Student: The target is YwpF, a protein from Bacillaceae, or possibly one domain of it. The binder is an 85-residue minibinder.

Target sequence: MKTFRLISLEIVEENGLKHIELVDGLIINKEDDQNTWLIEVYTTPTNFEFFEKALQSQQEFIVRAVISKEDNDPVSFHIKARSVRKLETNISIMLQGTLKRTSRKNYAELLLKDLMDKGFSGDTLLNEFKEKLKNKPYLTPPSNTSTFSEGSVGM

Starting binder: DEDAEELEKELMKFRRKIRRKDDDDDDDEKVSKLFEKLFALIKRNFKNVDSKELEETAKRAKRKNSNPAALVEFFSRILQIFLLQ

Predicted starting complex, target first:
Amino acid sequence: MKTFRLISLEIVEENGLKHIELVDGLIINKEDDQNTWLIEVYTTPTNFEFFEKALQSQQEFIVRAVISKEDNDPVSFHIKARSVRKLETNISIMLQGTLKRTSRKNYAELLLKDLMDKGFSGDTLLNEFKEKLKNKPYLTPPSNTSTFSEGSVGM
Amino acid sequence: DEDAEELEKELMKFRRKIRRKDDDDDDDEKVSKLFEKLFALIKRNFKNVDSKELEETAKRAKRKNSNPAALVEFFSRILQIFLLQ
Repeated sequence: MKTFRLISLEIVEENGLKHIELVDGLIINKEDDQNTWLIEVYTTPTNFEFFEKALQSQQEFIVRAVISKEDNDPVSFHIKARSVRKLETNISIMLQGTLKRTSRKNYAELLLKDLMDKGFSGDTLLNEFKEKLKNKPYLTPPSNTSTFSEGSVGM
Repeated sequence: DEDAEELEKELMKFRRKIRRKDDDDDDDEKVSKLFEKLFALIKRNFKNVDSKELEETAKRAKRKNSNPAALVEFFSRILQIFLLQ
């Protein structure tokens, strides 16, 4: 089991990112058979109603966490709230879940959109799409562009 | 875990003392002993625990405020995360 400092946390919403103010935070890799991660958010009481409603509804979130150092790239997780506790000054929220991974289908759609935005068309688009799809079958798709080299397990 | 429940009872007694505003010069020693027990229980219950970040977080809580209530709050957070779930 490995423990890390939680530097920042953002919730991915339909129309953008919701920044959660941290007084402090911890992120824990349980290193168990289910690959469970715990994120403890120690924050101001203004976040109580949001997380209490999410807990009661068993709402799933995609979150972006910066871990250990401010200049580290964000890591994405699929999580649910496990508990929300009022303490004397602040609140403590426990999130539980797993690392978010890109399906091959989602990678293909993102790649196609990126190539079209860069002005590729016709046969050039097709060739470039085929080339990059072969070379990067696995990606982690955070809300920013994740690279094949960080999330790759195979070729 | 019976030891985790006993540690929680010790925490609650200390919290009540702080709320009564009893000014006891050995409160820092009591807090230190509570943290020693906490980290020992965590290391006993989990394999390959890297406790460096937990220890650094406890130091930050102590430095931000000499107020024992802040340390008790941090202790309660860690106890819940690792031992009471």

Where does it sit?

Tutor: Against the target's strands and nearby loops, where hydrophobic L26, I28, Y42, L87 and M94 mix with charged R5, D24, E40, R85 and E88. All structures and outcomes here are computed predictions, with nothing measured in a lab.

Student: The first round changes F to M at position 46, K to L at 47, E to N at 73 and R to I at 77. What do the originals do?

Tutor: Binder F46 rests on target M1, which K47 grazes. E73 hydrogen-bonds to target Y42 and the backbone of E88 and T89, while R77 forms salt bridges with D24 and E40. Predicted binding is greatly reduced, with no reliable pose. Losing those charged contacts is a plausible cause.

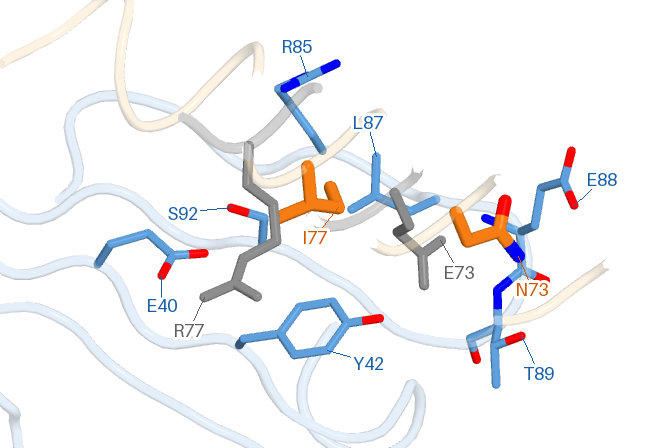
R to I at 77 and E to N at 73, overlaid on the earlier pose, with old side chains gray, new ones orange and target residues, including E40 and Y42, blue. Here and below, any dashes link polar atoms that lie close in one sampled model; the text goes by what most predictions agree on, which may be fewer bonds.

Student: What about T to S at position 57, S to T at 76 and Q to N at 80?

Tutor: T57 brushes target D24 and L26, S76 hydrogen-bonds to target R85, and Q80 lies against it. This comes out ahead in the prediction and becomes the parent sequence. N80 still meets R85, T76 grazes L87, S57 has no lasting contact, and binder R15 gains a salt bridge with target E88. That bridge may help, but no single mutation can be credited.

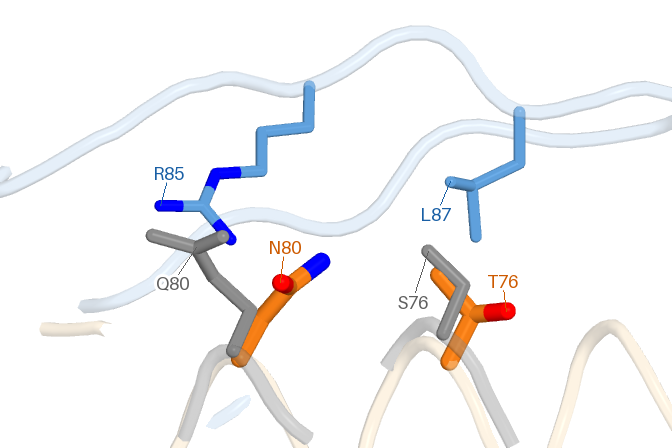
Q to N at 80 and S to T at 76, beside target R85 and L87.

Student: And N to F at position 48 with D to Q at 50?

Tutor: Both loop residues make backbone hydrogen bonds to target M1, and D50 also meets K2 and T3. The pair is predicted to be very damaging, leaving no dependable pose. Asparagine and aspartate often stabilize turns, so the loop may lose its shape.

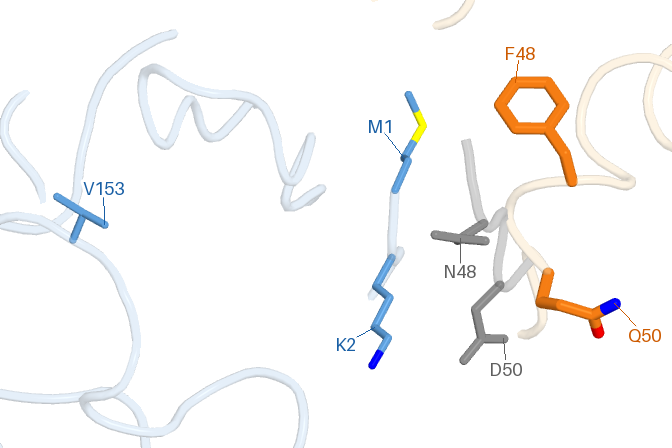
D to Q at 50 and N to F at 48, near target M1 and K2.

Student: Next come R to Y at position 15, E to R at 53, E to R at 73 and R to A at 77.

Tutor: R15 pairs with target E88, E53 lies along T3, F4 and R5, and E73 and R77 hold their earlier partners. The variant falls far behind in the prediction, with its placement uncertain. Removing salt bridges while reversing charges probably spoils the electrostatic match.

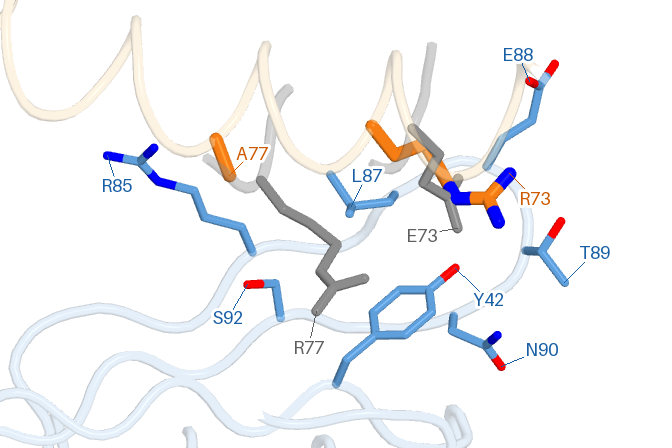
E to R at 73 and R to A at 77, overlaid on the earlier pose near target Y42 and L87.

Student: How about R to K at position 19, F to Y at 46, N to D at 48 and A to L at 69?

Tutor: In the parent, R19 and A69 have no steady partner, F46 rests on target M1, and N48 bonds to its backbone. Predicted binding is improved, making this the parent sequence. K19 forms a salt bridge with target E88, a possible source of the gain. Y46 stays on M1, D48 only grazes it, and L69 has no steady contact.

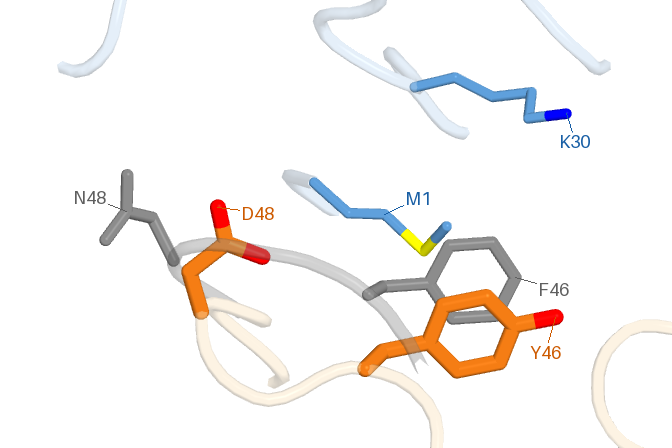
F to Y at 46 and N to D at 48, near target M1 and K30.

Student: Now R to K at position 15, L to Y at 54, E to D at 73 and R to Q at 77?

Tutor: R15 pairs with target E88, L54 skims T3 and L26, E73 bonds to Y42 and the loop backbone, and R77 bridges D24 and E40. The set is predicted to be highly damaging, and no convincing pose emerges. Aspartate may be too short, and glutamine cannot form salt bridges, though any of the mutations could contribute.

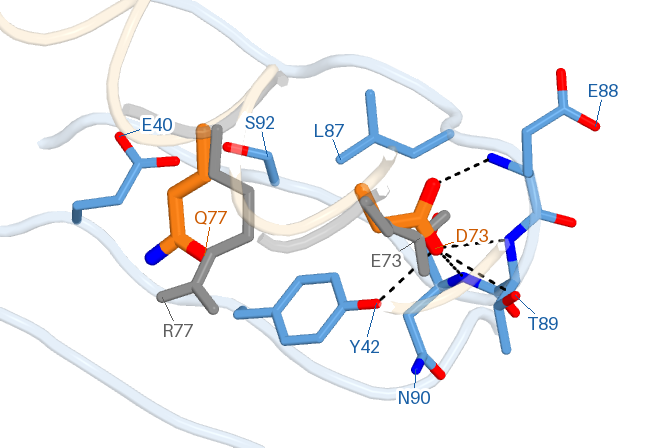
E to D at 73 and R to Q at 77, near target E40, Y42 and T89.

Student: What of E to P at position 53, L to V at 54, R to E at 60 and F to A at 82?

Tutor: E53 and R60 both touch target R5, L54 skims T3 and L26, and F82 covers M1, T3, L26 and I28. Predicted binding is sharply reduced, without a trustworthy pose. Proline may disturb the third helix, and alanine would leave that largely hydrophobic patch uncovered.

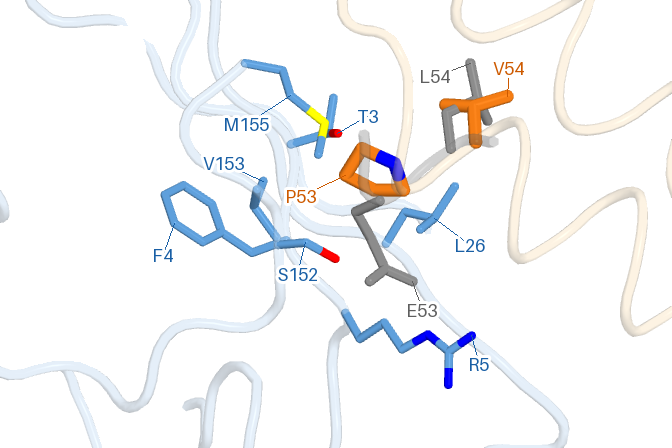
E to P at 53 and L to V at 54, near target T3, F4, R5 and L26.

Student: Take V to K at position 49 with E to A at 53.

Tutor: V49 leans on target M1, and E53 spans T3 to R5. This comes out behind in the prediction, though less severely. K49 leaves M1, while A53 keeps T3 and F4, with a backbone hydrogen bond to T3, but misses R5. Either loss could account for it.

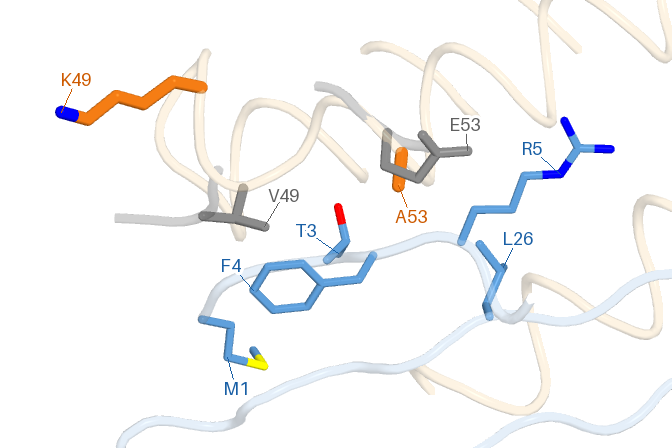
E to A at 53 and V to K at 49, near target M1, T3 and R5.

Student: And E to D at position 53 with F to I at 82?

Tutor: E53 reaches target R5, and F82 covers the patch around L26 and I28. Predicted binding is much reduced. The pose shifts, D53 touches only T3 and F4, and I82 has no steady contact. Both replacements seem to lack the necessary reach.

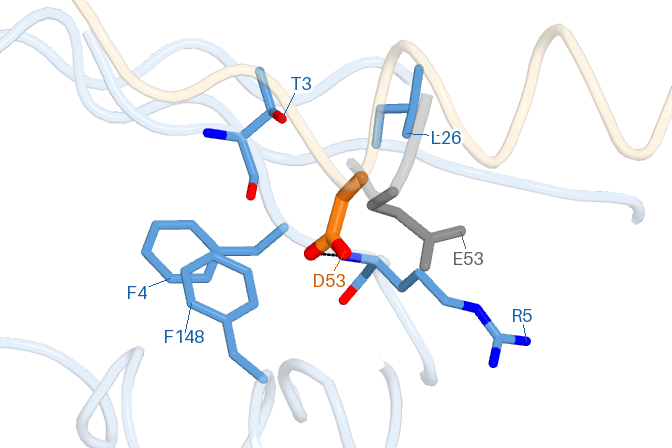
E to D at 53, beside target T3, F4 and R5.

Student: Suppose E to D at position 53 comes with E to K at 73.

Tutor: E53 runs along target T3 to R5, and E73 bonds to Y42 and the backbone of E88 and T89. The combination lands far behind in the prediction. D53 retains only F4. K73 touches E88 and bonds to T89, but loses the Y42 and backbone bonds, probably because lysine cannot accept hydrogen bonds as a carboxylate does.

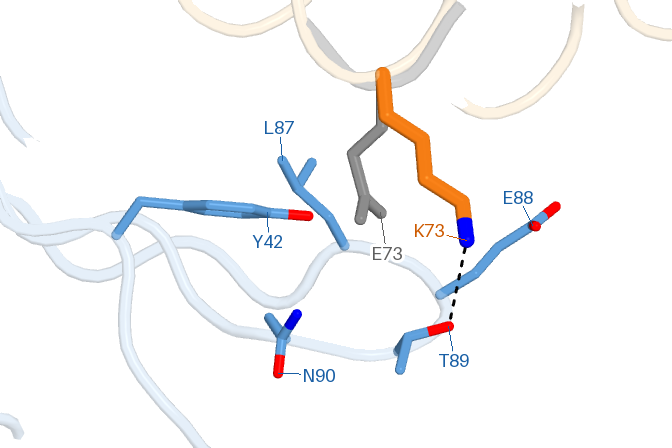
E to K at 73, beside target Y42, E88 and T89.

Student: What about R to K at position 15, S to T at 51, F to Q at 75 and N to Y at 80?

Tutor: R15 pairs with target E88, S51 grazes T3, F75 has no steady target contact, and N80 hydrogen-bonds to R85. These are predicted to be strongly damaging, with no credible pose. Tyrosine may crowd R85, or losing F75 may loosen the binder's own fold.

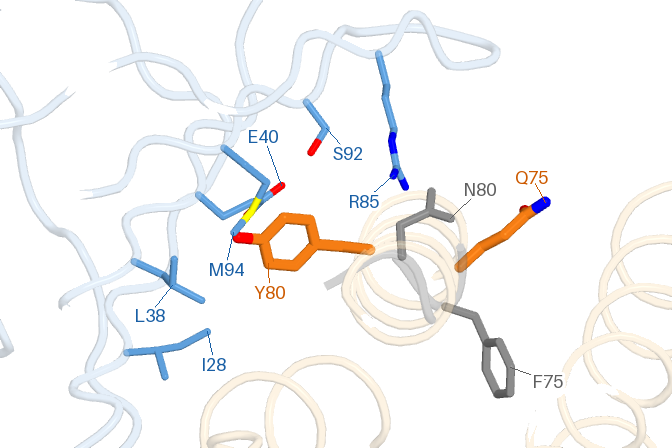
N to Y at 80 and F to Q at 75, overlaid on the earlier pose near target R85 and M94.

Student: Then E to F at position 53 with F to L at 82?

Tutor: Again, E53 reaches target R5 and F82 covers L26 and I28. Predicted binding is heavily reduced. F53 touches T3, F4 and L26 but not R5, and L82 loses steady contact. As with isoleucine, hydrophobicity alone seems unable to replace the ring at 82.

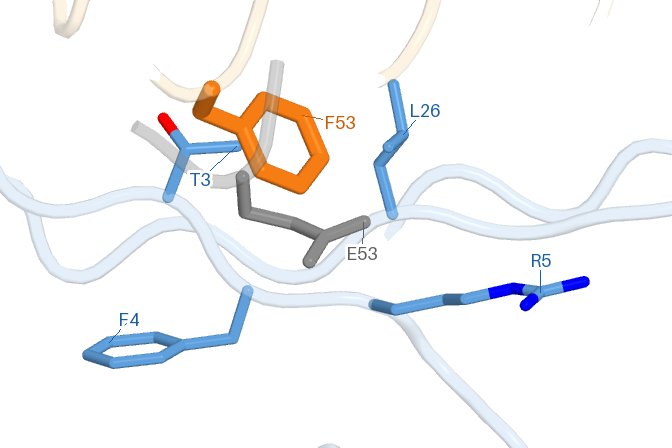
E to F at 53, beside target T3, F4, R5 and L26.

Student: How about L to V at position 7 and N to K at 65?

Tutor: Neither original has a steady target contact. The pair is predicted to be advantageous and gives the new parent sequence. The replacements have none either, but binder S57 and R60 engage target D24, and N67 hydrogen-bonds to T89, while D50 lets go of M1 to T3. The effect looks indirect, and the contacts do not reveal its cause.

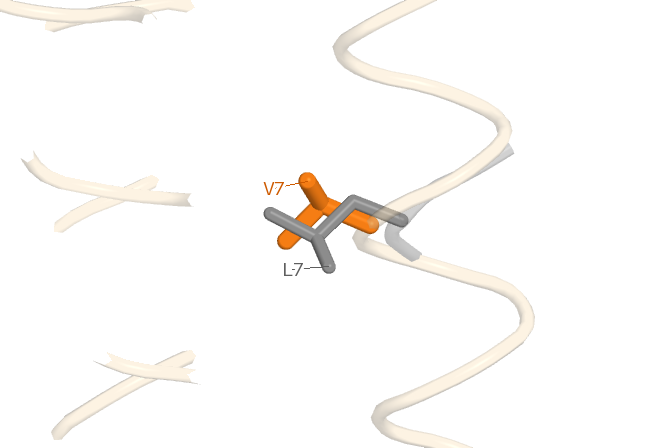
L to V at 7, with no target residue close enough to draw.

Student: Next is N to T at position 67 with Q to N at 85.

Tutor: Binder N67 hydrogen-bonds to target T89, and binder Q85 to target R82. This comes out far behind in the prediction. T67 loses T89, and N85 only brushes R82. The shorter side chains probably cannot reach their partners.

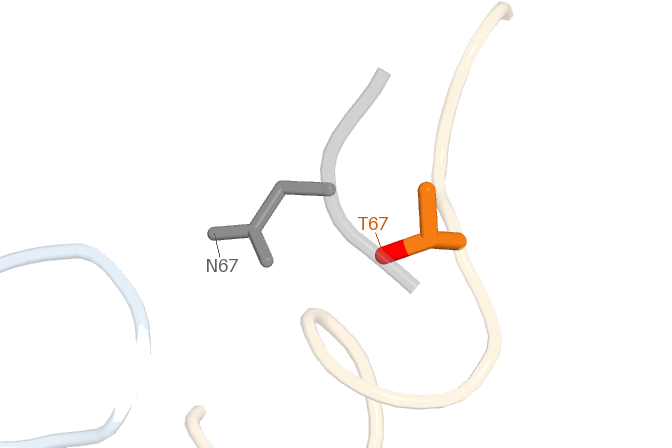
N to T at 67, with the old binder overlaid on the new pose and no target residue near enough to draw.

Student: And S to R at position 57, R to H at 60, R to V at 77 and L to K at 84?

Tutor: S57 and R60 hold target D24, R77 bridges to E40 and lies on Y42 and L87, and L84 grazes R85. Predicted binding is drastically reduced, and no pose is reliable. The target's acidic patch losing its established partners is a likely reason.

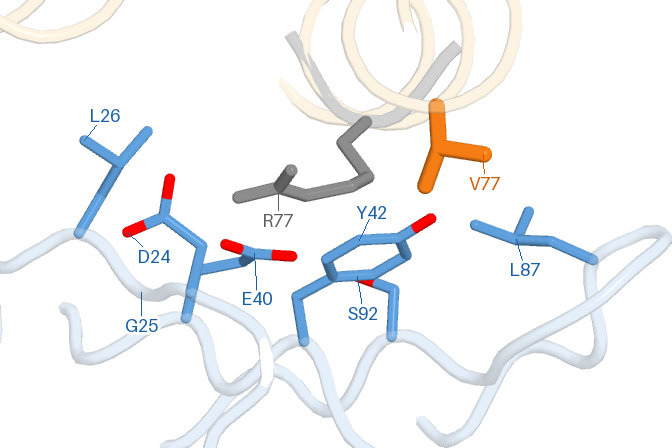
R to V at 77, overlaid on the earlier pose near target D24, E40 and Y42.

Student: What about R to Y at position 60 with N to W at 80?

Tutor: R60 pairs with target D24 despite the like charge of nearby R5, and N80 rests on R85. The pair is predicted to be very damaging. Y60 has no steady contact. W80 touches R85 and L87, but binder S57 and N67 lose their hydrogen bonds. The lost salt bridge or tryptophan's bulk could be responsible.

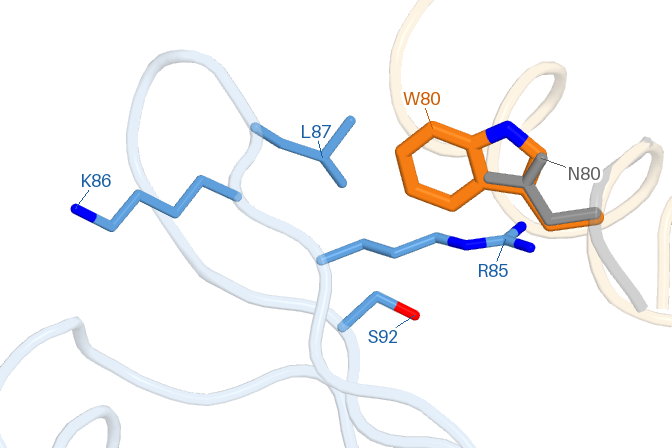
N to W at 80, beside target R85 and L87.

Student: Now M to K at position 12 with N to T at 67?

Tutor: M12 has no steady partner, and N67 bonds to target T89. The variant trails far behind in the prediction. Neither replacement holds the target, and binder L69 and E73 also lose contacts with T89. Threonine at 67 has now accompanied a large drop with different companions, suggesting that asparagine matters there.

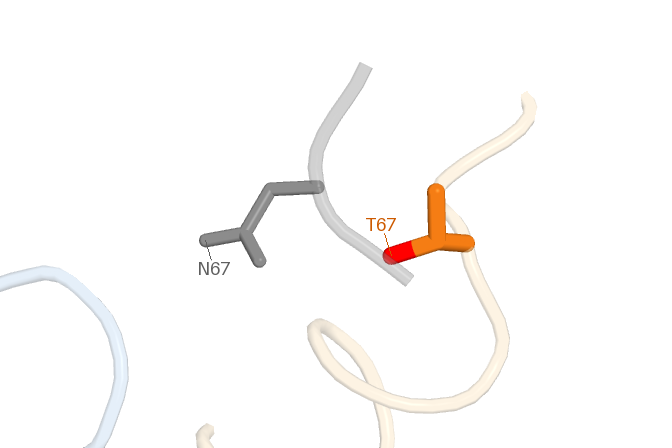
N to T at 67, with the old binder overlaid on the new pose and no target residue within drawing range.

Student: And K to Y at position 19 with E to Y at 73?

Tutor: K19 pairs with target E88, while E73 bonds to Y42, T89 and the backbone from E88 to N90. Predicted binding is greatly reduced. Both tyrosines hydrogen-bond to E88 and lie against it, which apparently cannot replace the salt bridge and the glutamate's network.

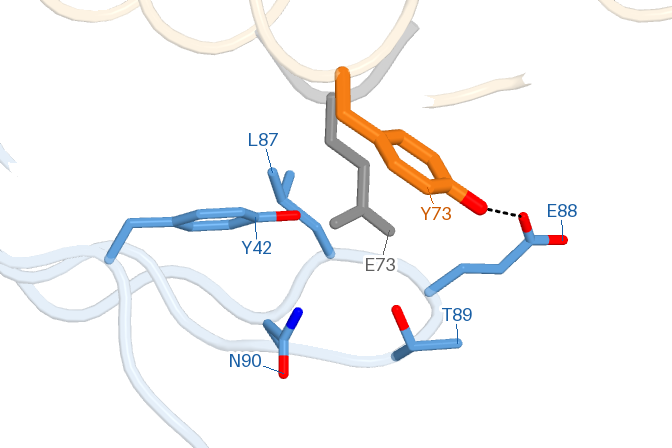
E to Y at 73, beside target Y42, E88, T89 and N90.

Student: Which design is best overall?

Tutor: The parent sequence from round 13, which also carries the mutations of rounds 2 and 5. It comes out far ahead of the start in the prediction, with a confidently modelled interface.

Final binder: DEDAEEVEKELMKFRRKIKRKDDDDDDDEKVSKLFEKLFALIKRNYKDVDSKELEESAKRAKRKKSNPLALVEFFTRILNIFLLQ

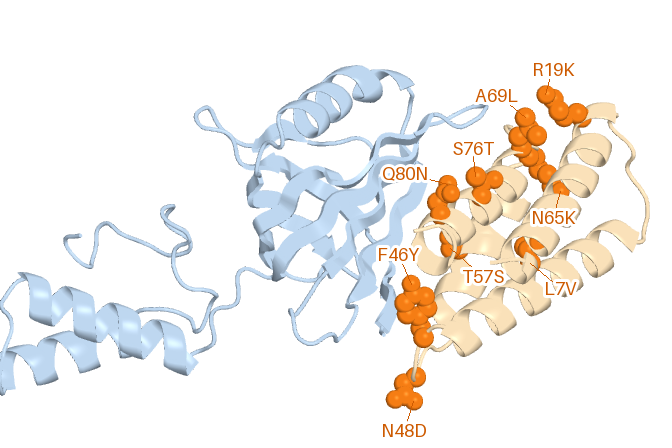
The final complex, with the target pale blue, the binder pale orange and side chains that differ from the start as orange spheres.

Student: So what does this target want?

Tutor: The predictions favor glutamate at binder position 73, accepting hydrogen bonds from target Y42 and the E88 to N90 loop, with asparagine at 67 holding T89. They favor positive side chains facing the target's acids: R77 at E40, R60 at D24, and R15 and K19 at E88. Position 53 appears to need glutamate's reach toward target R5, position 82 an aromatic ring over M1 and I28, and position 80 a small amide against R85.

They disfavor shortening those side chains, removing or reversing their charges, and placing bulky rings at 73 or 80. Every round combines mutations, so each preference remains an inference.